Designing a minibinder against an Rrf2 family protein

The target is an Rrf2 family protein from Bacteroidota.

Target sequence: MNNLRFATLTHILLLLHSFKNEWLSSEWIAGSIYINAAIVRKELSVLHKKGFVETKKGKEGGYQLKIAADKILLSDVMKMVLLDGKIIDKKNNPNPECIIGKQINEKLDTLYQNINQQVFDYLNGQTLENFYQTFNK

Starting binder sequence: SEMELFMLLLKMIGLAAEYNRLKKAGKLTPAEDAAYLAQARRDWERYQELFREVVEEARREEEEERRQ

The predicted pose of the binder on its target:
Amino acid sequence: MNNLRFATLTHILLLLHSFKNEWLSSEWIAGSIYINAAIVRKELSVLHKKGFVETKKGKEGGYQLKIAADKILLSDVMKMVLLDGKIIDKKNNPNPECIIGKQINEKLDTLYQNINQQVFDYLNGQTLENFYQTFNK
Amino acid sequence: SEMELFMLLLKMIGLAAEYNRLKKAGKLTPAEDAAYLAQARRDWERYQELFREVVEEARREEEEERRQ
Repeated sequence: MNNLRFATLTHILLLLHSFKNEWLSSEWIAGSIYINAAIVRKELSVLHKKGFVETKKGKEGGYQLKIAADKILLSDVMKMVLLDGKIIDKKNNPNPECIIGKQINEKLDTLYQNINQQVFDYLNGQTLENFYQTFNK
Repeated sequence: SEMELFMLLLKMIGLAAEYNRLKKAGKLTPAEDAAYLAQARRDWERYQELFREVVEEARREEEEERRQ
């Protein structure tokens, strides 16, 4: 589910920020948040591809933030989770060849697009640093 | 549920944004400042509990699917 992935990505980033002077292994991160290490490595690969984290090889290596926490937008984290910009997907999928089914789908698409846009607007301008400072002082 | 976790996280982000805006503007009394931080801590504690519950639920569902 995309909702769990957003929480997982946010939690990983919070850990990397909390320990910003250390290289954290995927195994250490997985143990800290109680998630399978393979899932954590998958999410770290996404973060690395997007330029949020850097890696260091070797037994003293791991992951660190590449971008300062005050430059990491939570809306950008949400974008990594979404395939087409939707946070909440429709659960009803009537036959699209039917005129009534098409009208229902169009109304649902409009509703979900409005909700997704409101979530993006809500997250806009919020950084990882601002969030961290409120809860982890 | 995963939706509950998502909505809680959004609430926490919104609370942090409101707190930081008011603090930067100098619009918080000491009592209000303490109230915001207390709510943030309660939400953080609830978030950690809910996160563990949601992750365990997802793991259990994956195990049941493998058995079928």

Every structure and outcome here comes from prediction, and nothing has been measured.

Round 1 mutates binder Tyr19 to Glu in the first helix and Phe51 to Tyr in the second. Tyr19 grazes target Thr134, while Phe51 sits among target Leu4, Ala7, Thr8, Ile33 and Ile35. The pair is expected to make little difference, so the starting design remains the incumbent. Glu19 forms a salt bridge with target Lys137, and Tyr51 hydrogen-bonds to target Thr8. These gains may be offset, since Tyr51 leaves Ile33 and binder Asn20 loses its hydrogen bond to the backbone of target Asn130.

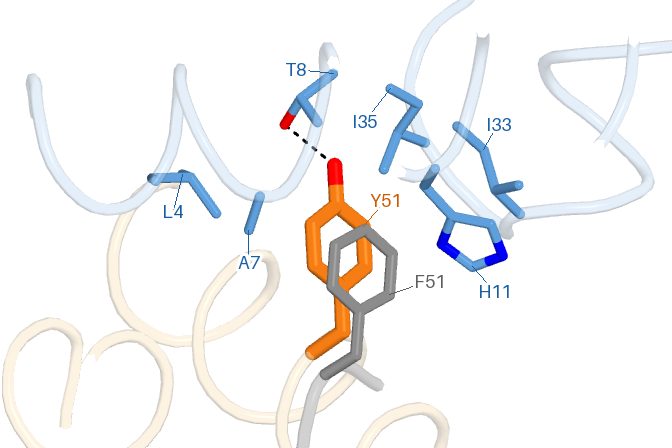
Phe51 to Tyr, with the old side chain gray, the new one orange, and target Leu4, Ala7, Thr8, His11, Ile33 and Ile35 blue. These views use one predicted model apiece and draw its polar contacts as dashes; the text counts only contacts that most of the models share.

Round 2 changes Glu2 to Met near the binder's N-terminus, where the glutamate rests against target Met1. This is expected to hurt, and Glu2 stays. The variant cannot be placed reliably on the target, so there are no contacts to explain why.

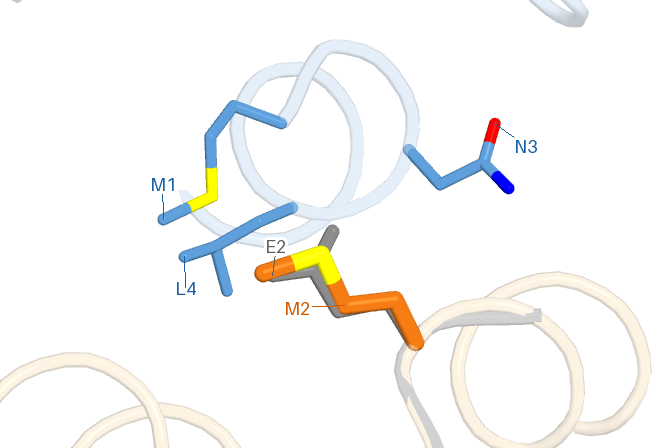
Glu2 to Met, beside target Met1, Asn3 and Leu4.

Round 3 combines Met12 to Leu with Tyr47 to Ile, one in each binder helix. Met12 lies against target Phe131 and Phe135, and Tyr47 both touches target Ala7 and hydrogen-bonds to its backbone. The combination is expected to hurt and is dropped. Its binding mode is uncertain. Shorter, branched side chains may fail to reach the same surfaces, though either mutation could be responsible.

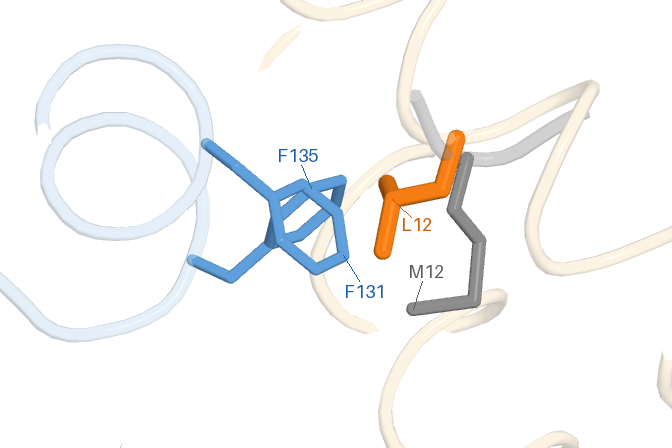
Met12 to Leu, overlaid on the earlier design's pose, with target Phe131 and Phe135.

In round 4 the mutation is Ala40 to Gly, at a second-helix position that just brushes target Thr134. It is expected to help, and the variant becomes the incumbent. Gly40 itself only skims target Thr134 and Phe135, but binder Tyr19 and Leu37 now settle against Thr134, and binder Asn20 against target Asn130. Glycine usually costs helix stability, yet removing the methyl group may let the surrounding residues come closer to the target.

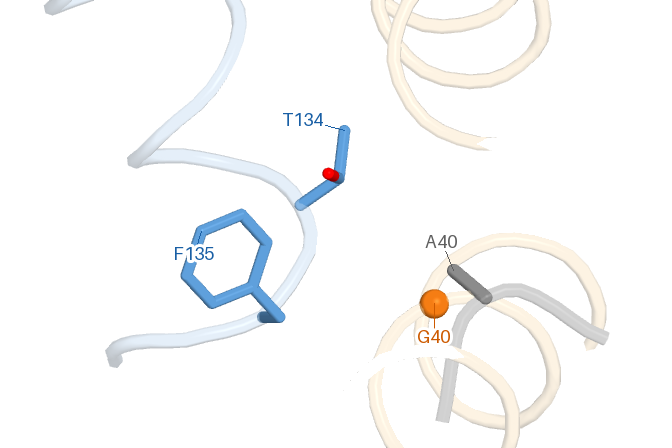
Ala40 to Gly, facing target Thr134 and Phe135.

Round 5 makes two mutations, Glu2 to Gln and, in the second helix, Val55 to Tyr. In the incumbent, Glu2 touches target Leu4 and Val55 touches target Ile35. Together they are expected to help, and both are carried forward. Gln2 contacts target Met1 and Leu4, while Tyr55 spans target Leu4, Ile35 and Ile39 and hydrogen-bonds to target Thr8. A ring that covers a hydrophobic patch and also finds a polar partner is an attractive explanation, but its effect cannot be separated from that of Gln2.

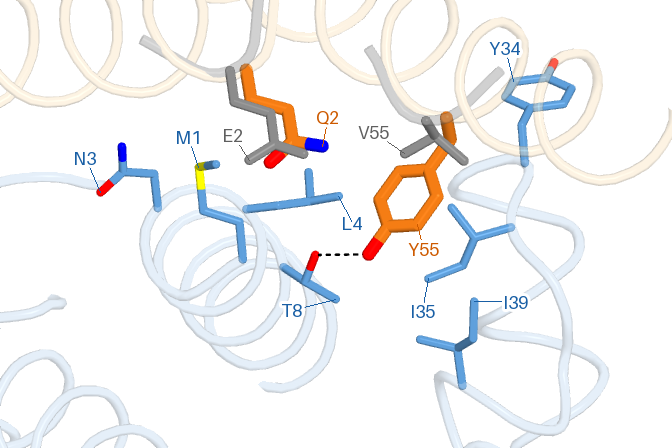
Val55 to Tyr and Glu2 to Gln, with target Met1, Asn3, Leu4, Thr8, Tyr34, Ile35 and Ile39.

Round 6 takes binder Met12 to Trp, where the methionine currently leans on target Phe131. The change is expected to hurt badly and is not kept. No dependable model of the complex emerges. A rigid indole may simply be too large for a space that flexible methionine can adapt to.

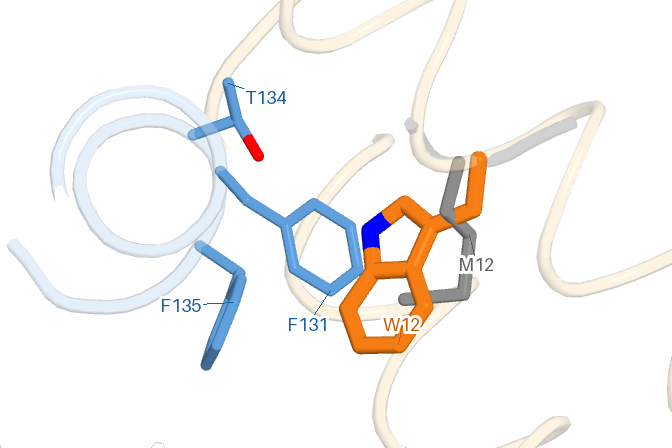
Met12 to Trp, near target Phe131, Thr134 and Phe135.

Round 7 pairs Ala16 to Leu with Phe51 to Val. From the first helix, Ala16 fits against target Phe131 and Thr134, while Phe51 contacts target Ala7, Thr8, His11, Ile33 and Ile35. These mutations are expected to hurt a great deal, and the incumbent stands. The prediction leaves the binder's position unresolved. Leucine could crowd a tight spot, valine could leave a gap where the ring was, or both could happen.

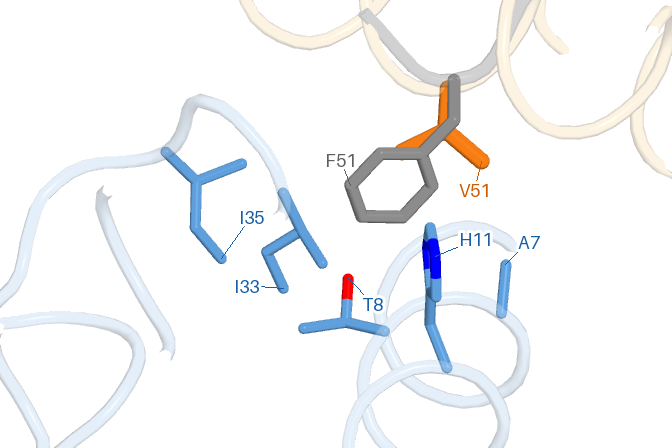
Phe51 to Val, superimposed on the earlier design's pose, with target Ala7, Thr8, His11, Ile33 and Ile35.

Round 8 tests Tyr47 to Arg. The binder's tyrosine lies against target Ala7 and His11 and hydrogen-bonds to the Ala7 backbone. Arginine is expected to hurt severely, so it is discarded. Without a trustworthy pose the reason is a guess, but the mutation removes an aromatic ring and introduces a charge that may be poorly solvated here.

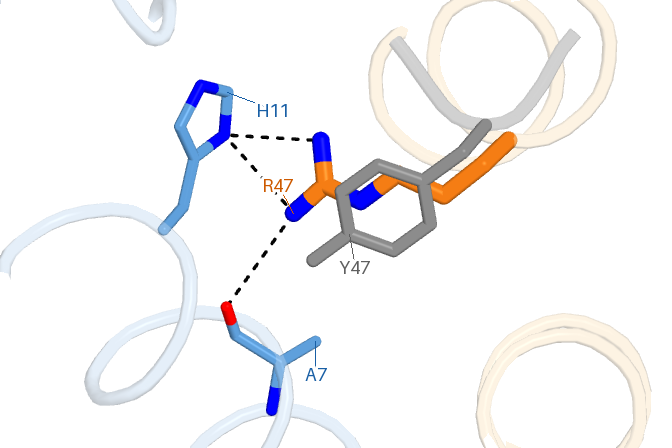
Tyr47 to Arg, next to target Ala7 and His11.

Round 9 changes binder Tyr19 to Gln, replacing a ring that now rests on target Thr134. This one is expected to hurt, and the tyrosine is retained. Glutamine makes only glancing contact with Thr134, and neighbouring Asn20 loses its hydrogen bond to the backbone of target Asn130. That bond also disappears in the variant carrying Glu19, suggesting that the ring helps hold this stretch of helix in place.

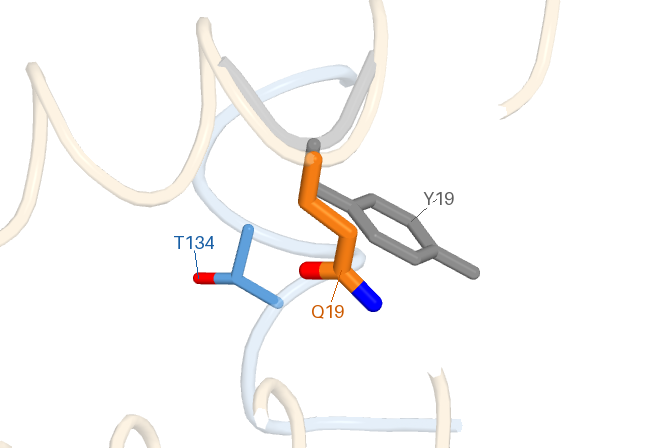
Tyr19 to Gln, with target Thr134.

In round 10, Lys11 to Arg alters a first-helix residue that only just reaches target Tyr122. The swap is expected to be roughly neutral and is not adopted. Arginine touches Tyr122 just as lightly, as one might expect of a conservative change at the rim. Binder Lys23 also comes near the like charge of target Lys137, without an evident net cost.

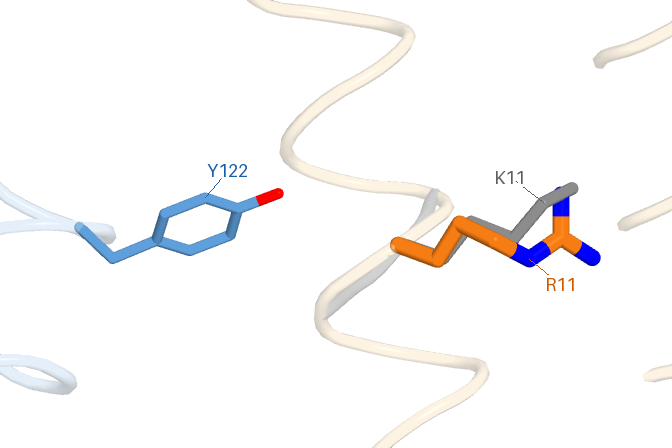
Lys11 to Arg, alongside target Tyr122.

Round 11 mutates the binder's Phe6 to Leu. This first-helix ring nestles among the target's Asn3, Phe6, Met78 and Val119. Losing it is expected to hurt, which leaves the incumbent unchanged. Leucine keeps only the contact with Asn3. Although still hydrophobic, it is probably too small to reach the nonpolar side chains lining the site.

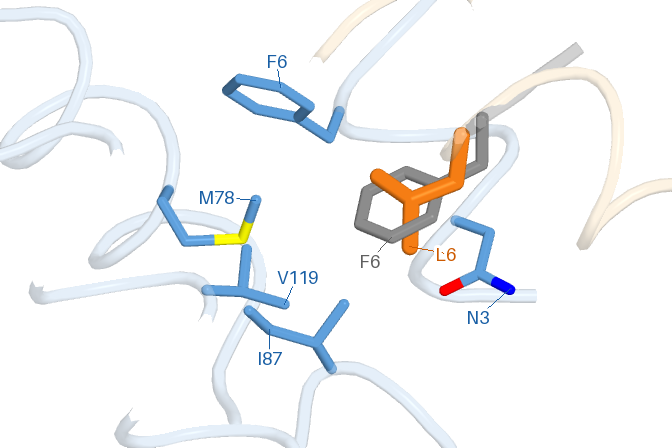
Binder Phe6 to Leu, among target Asn3, Phe6, Met78, Ile87 and Val119.

Round 12 changes Glu56 to Ala in the second helix, where the glutamate has no persistent contact with the target. The mutation is expected to help and joins the incumbent. Alanine makes no lasting contact either, so the interface does not explain the gain. Its strong helix propensity, or the removal of a charge from a glutamate-rich stretch, could play a part.

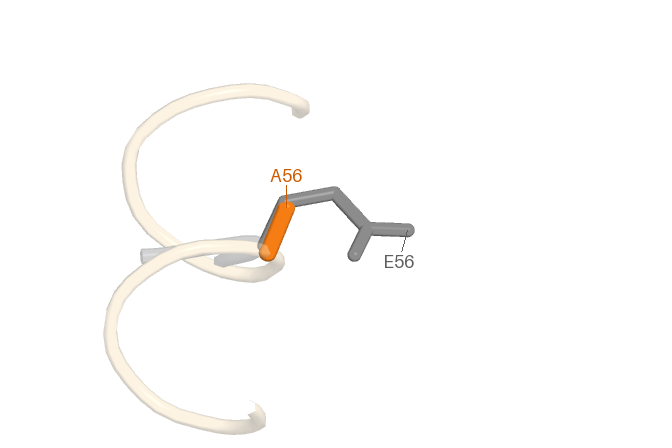
Glu56 to Ala, with no target residue near enough to draw.

Round 13 brings two second-helix mutations, Arg41 to Gln and Trp44 to Tyr. Both original residues contact target Phe135, and Trp44 also reaches target His11 and Leu14. The pair is expected to hurt greatly, and neither is kept. Tyr44 holds on to Phe135 alone, while Gln41 merely brushes target Thr134, Phe135 and Asn136. The smaller ring seems unable to bridge the two parts of the target that the indole joins, although losing the arginine may matter too.

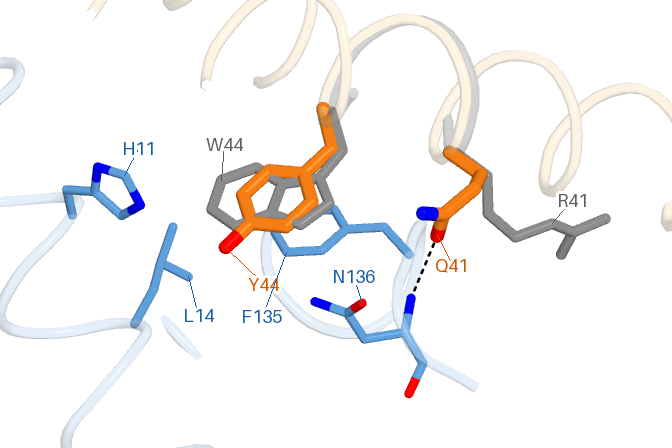
Trp44 to Tyr and Arg41 to Gln, with target His11, Leu14, Phe135 and Asn136.

Round 14 takes Gly14 to Ile in the first helix, where the glycine backbone hydrogen-bonds to target Tyr122. Isoleucine is expected to hurt badly, so glycine stays. The new side chain does touch Tyr122, but the backbone bond is gone, and binder Leu10 loses both its packing and its own backbone bond to that tyrosine. A new hydrogen bond from binder Asn20 to target Gln126 evidently does not compensate. The branched side chain probably takes the room Tyr122 needs to approach the helix.

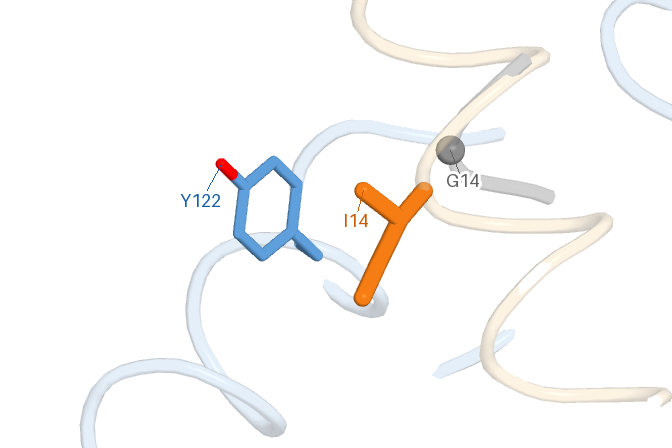
Gly14 to Ile, opposite target Tyr122.

Round 15 makes Tyr47 to Phe, at the binder residue that contacts target Ala7 and His11 and hydrogen-bonds to the Ala7 backbone. This is expected to help, giving a new incumbent. Phe47 keeps both packing contacts without the hydrogen bond. Considered alongside the arginine variant and, less directly, the isoleucine one, this suggests that the ring is what matters. The hydroxyl's bond may not repay the cost of taking it out of water.

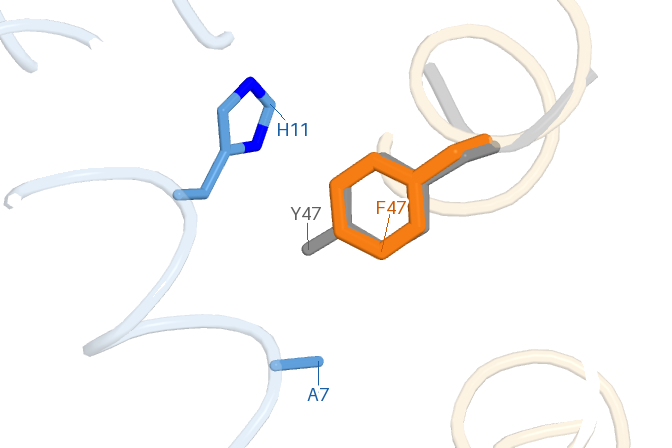
Tyr47 to Phe, against target Ala7 and His11.

Round 16 combines Ala16 to Glu with Phe51 to Leu. Ala16 still meets target Phe131 and Thr134, and Phe51 meets target Thr8, His11, Ile33 and Ile35. The two are expected to hurt severely and are set aside. The complex is too uncertain to read contacts from. Burying a carboxylate beside Phe131 and shrinking the side chain at binder position 51 are both plausible costs, and as in round 7 they cannot be told apart.

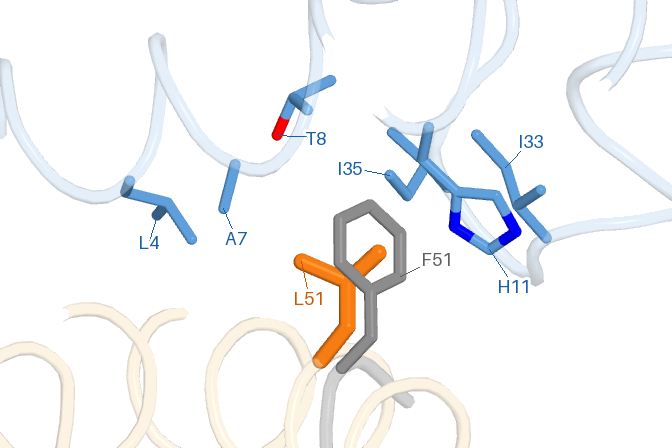
Phe51 to Leu, with target Leu4, Ala7, Thr8, His11, Ile33 and Ile35.

Round 17 mutates binder Arg41 to Tyr. The arginine lies along target Phe135 and hydrogen-bonds to the backbone of target Lys137. Tyrosine is expected to hurt a great deal, and the incumbent is retained. No reliable pose is obtained, but a stiff ring presumably cannot reproduce arginine's combination of a flexible stalk for packing and a far-reaching hydrogen-bond donor.

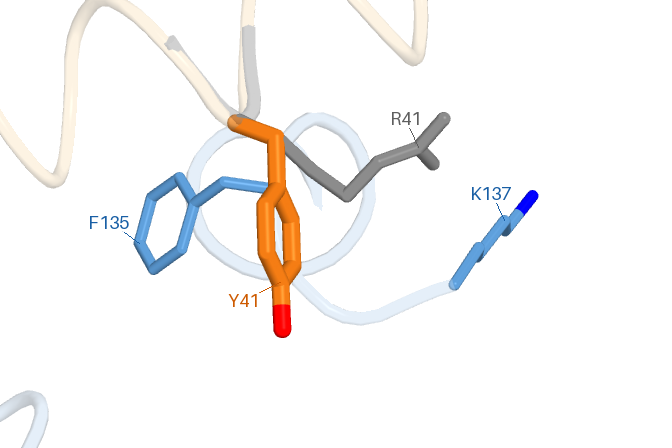
Arg41 to Tyr, placed on the earlier design's pose, with target Phe135 and Lys137.

The best design overall carries Glu2 to Gln, Ala40 to Gly, Tyr47 to Phe, Val55 to Tyr and Glu56 to Ala. It is predicted to be a far better binder than the starting design, and its interface is modelled with confidence.

Final binder sequence: SQMELFMLLLKMIGLAAEYNRLKKAGKLTPAEDAAYLAQGRRDWERFQELFREVYAEARREEEEERRQ

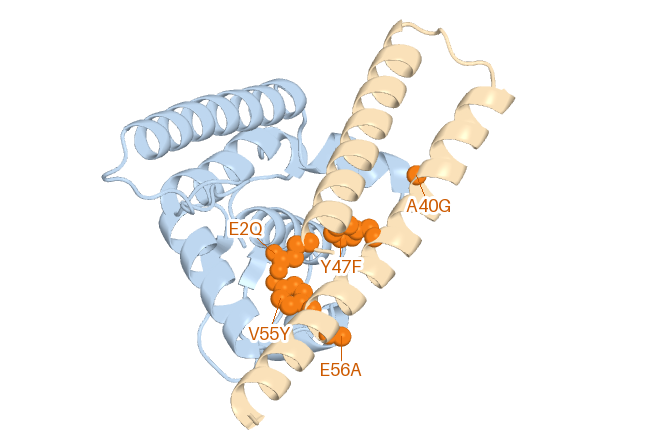
The whole final complex, with the target pale blue, the binder pale orange, and side chains that differ from the start as orange spheres.

For this target, the predictions favor a largely hydrophobic face spread across two helices. On the binder's first helix, Phe6, Leu9, Leu10 and Ile13 cover a surface that includes target Phe6, Leu74, Met78, Val119, Leu123 and Phe131. Of these binder positions only 6 is tested, and it prefers the ring to leucine. Flexible Met12 is favored over tryptophan, and Gly14 appears to leave room for target Tyr122. Tyr19 is worth keeping beside the hydrogen-bonding Asn20. A small Ala16 also looks advisable, though it is only ever changed together with Phe51.

On the second helix, the predictions favor a run of aromatics: Trp44 across target His11, Leu14 and Phe135, Phe47 on target Ala7 and His11, and Phe51 and Tyr55 around target Thr8 and Ile35. Only position 47 is tested alone, so the case for the others rests on paired mutations and modelled contacts. Near the target's C-terminus, the preferred binder residues are a minimal Gly40 and a long, hydrogen-bonding Arg41, while position 56, off the interface, does better with alanine than glutamate.

The changes the predictions advise against are shrinking well-packed rings, adding bulk where the binder already lies close to the target, and putting charge into the aromatic face. Fit seems to count for more than extra polar bonds, since a variant with new salt bridges brings no expected gain, while one that gives up a hydrogen bond and keeps its ring is expected to help.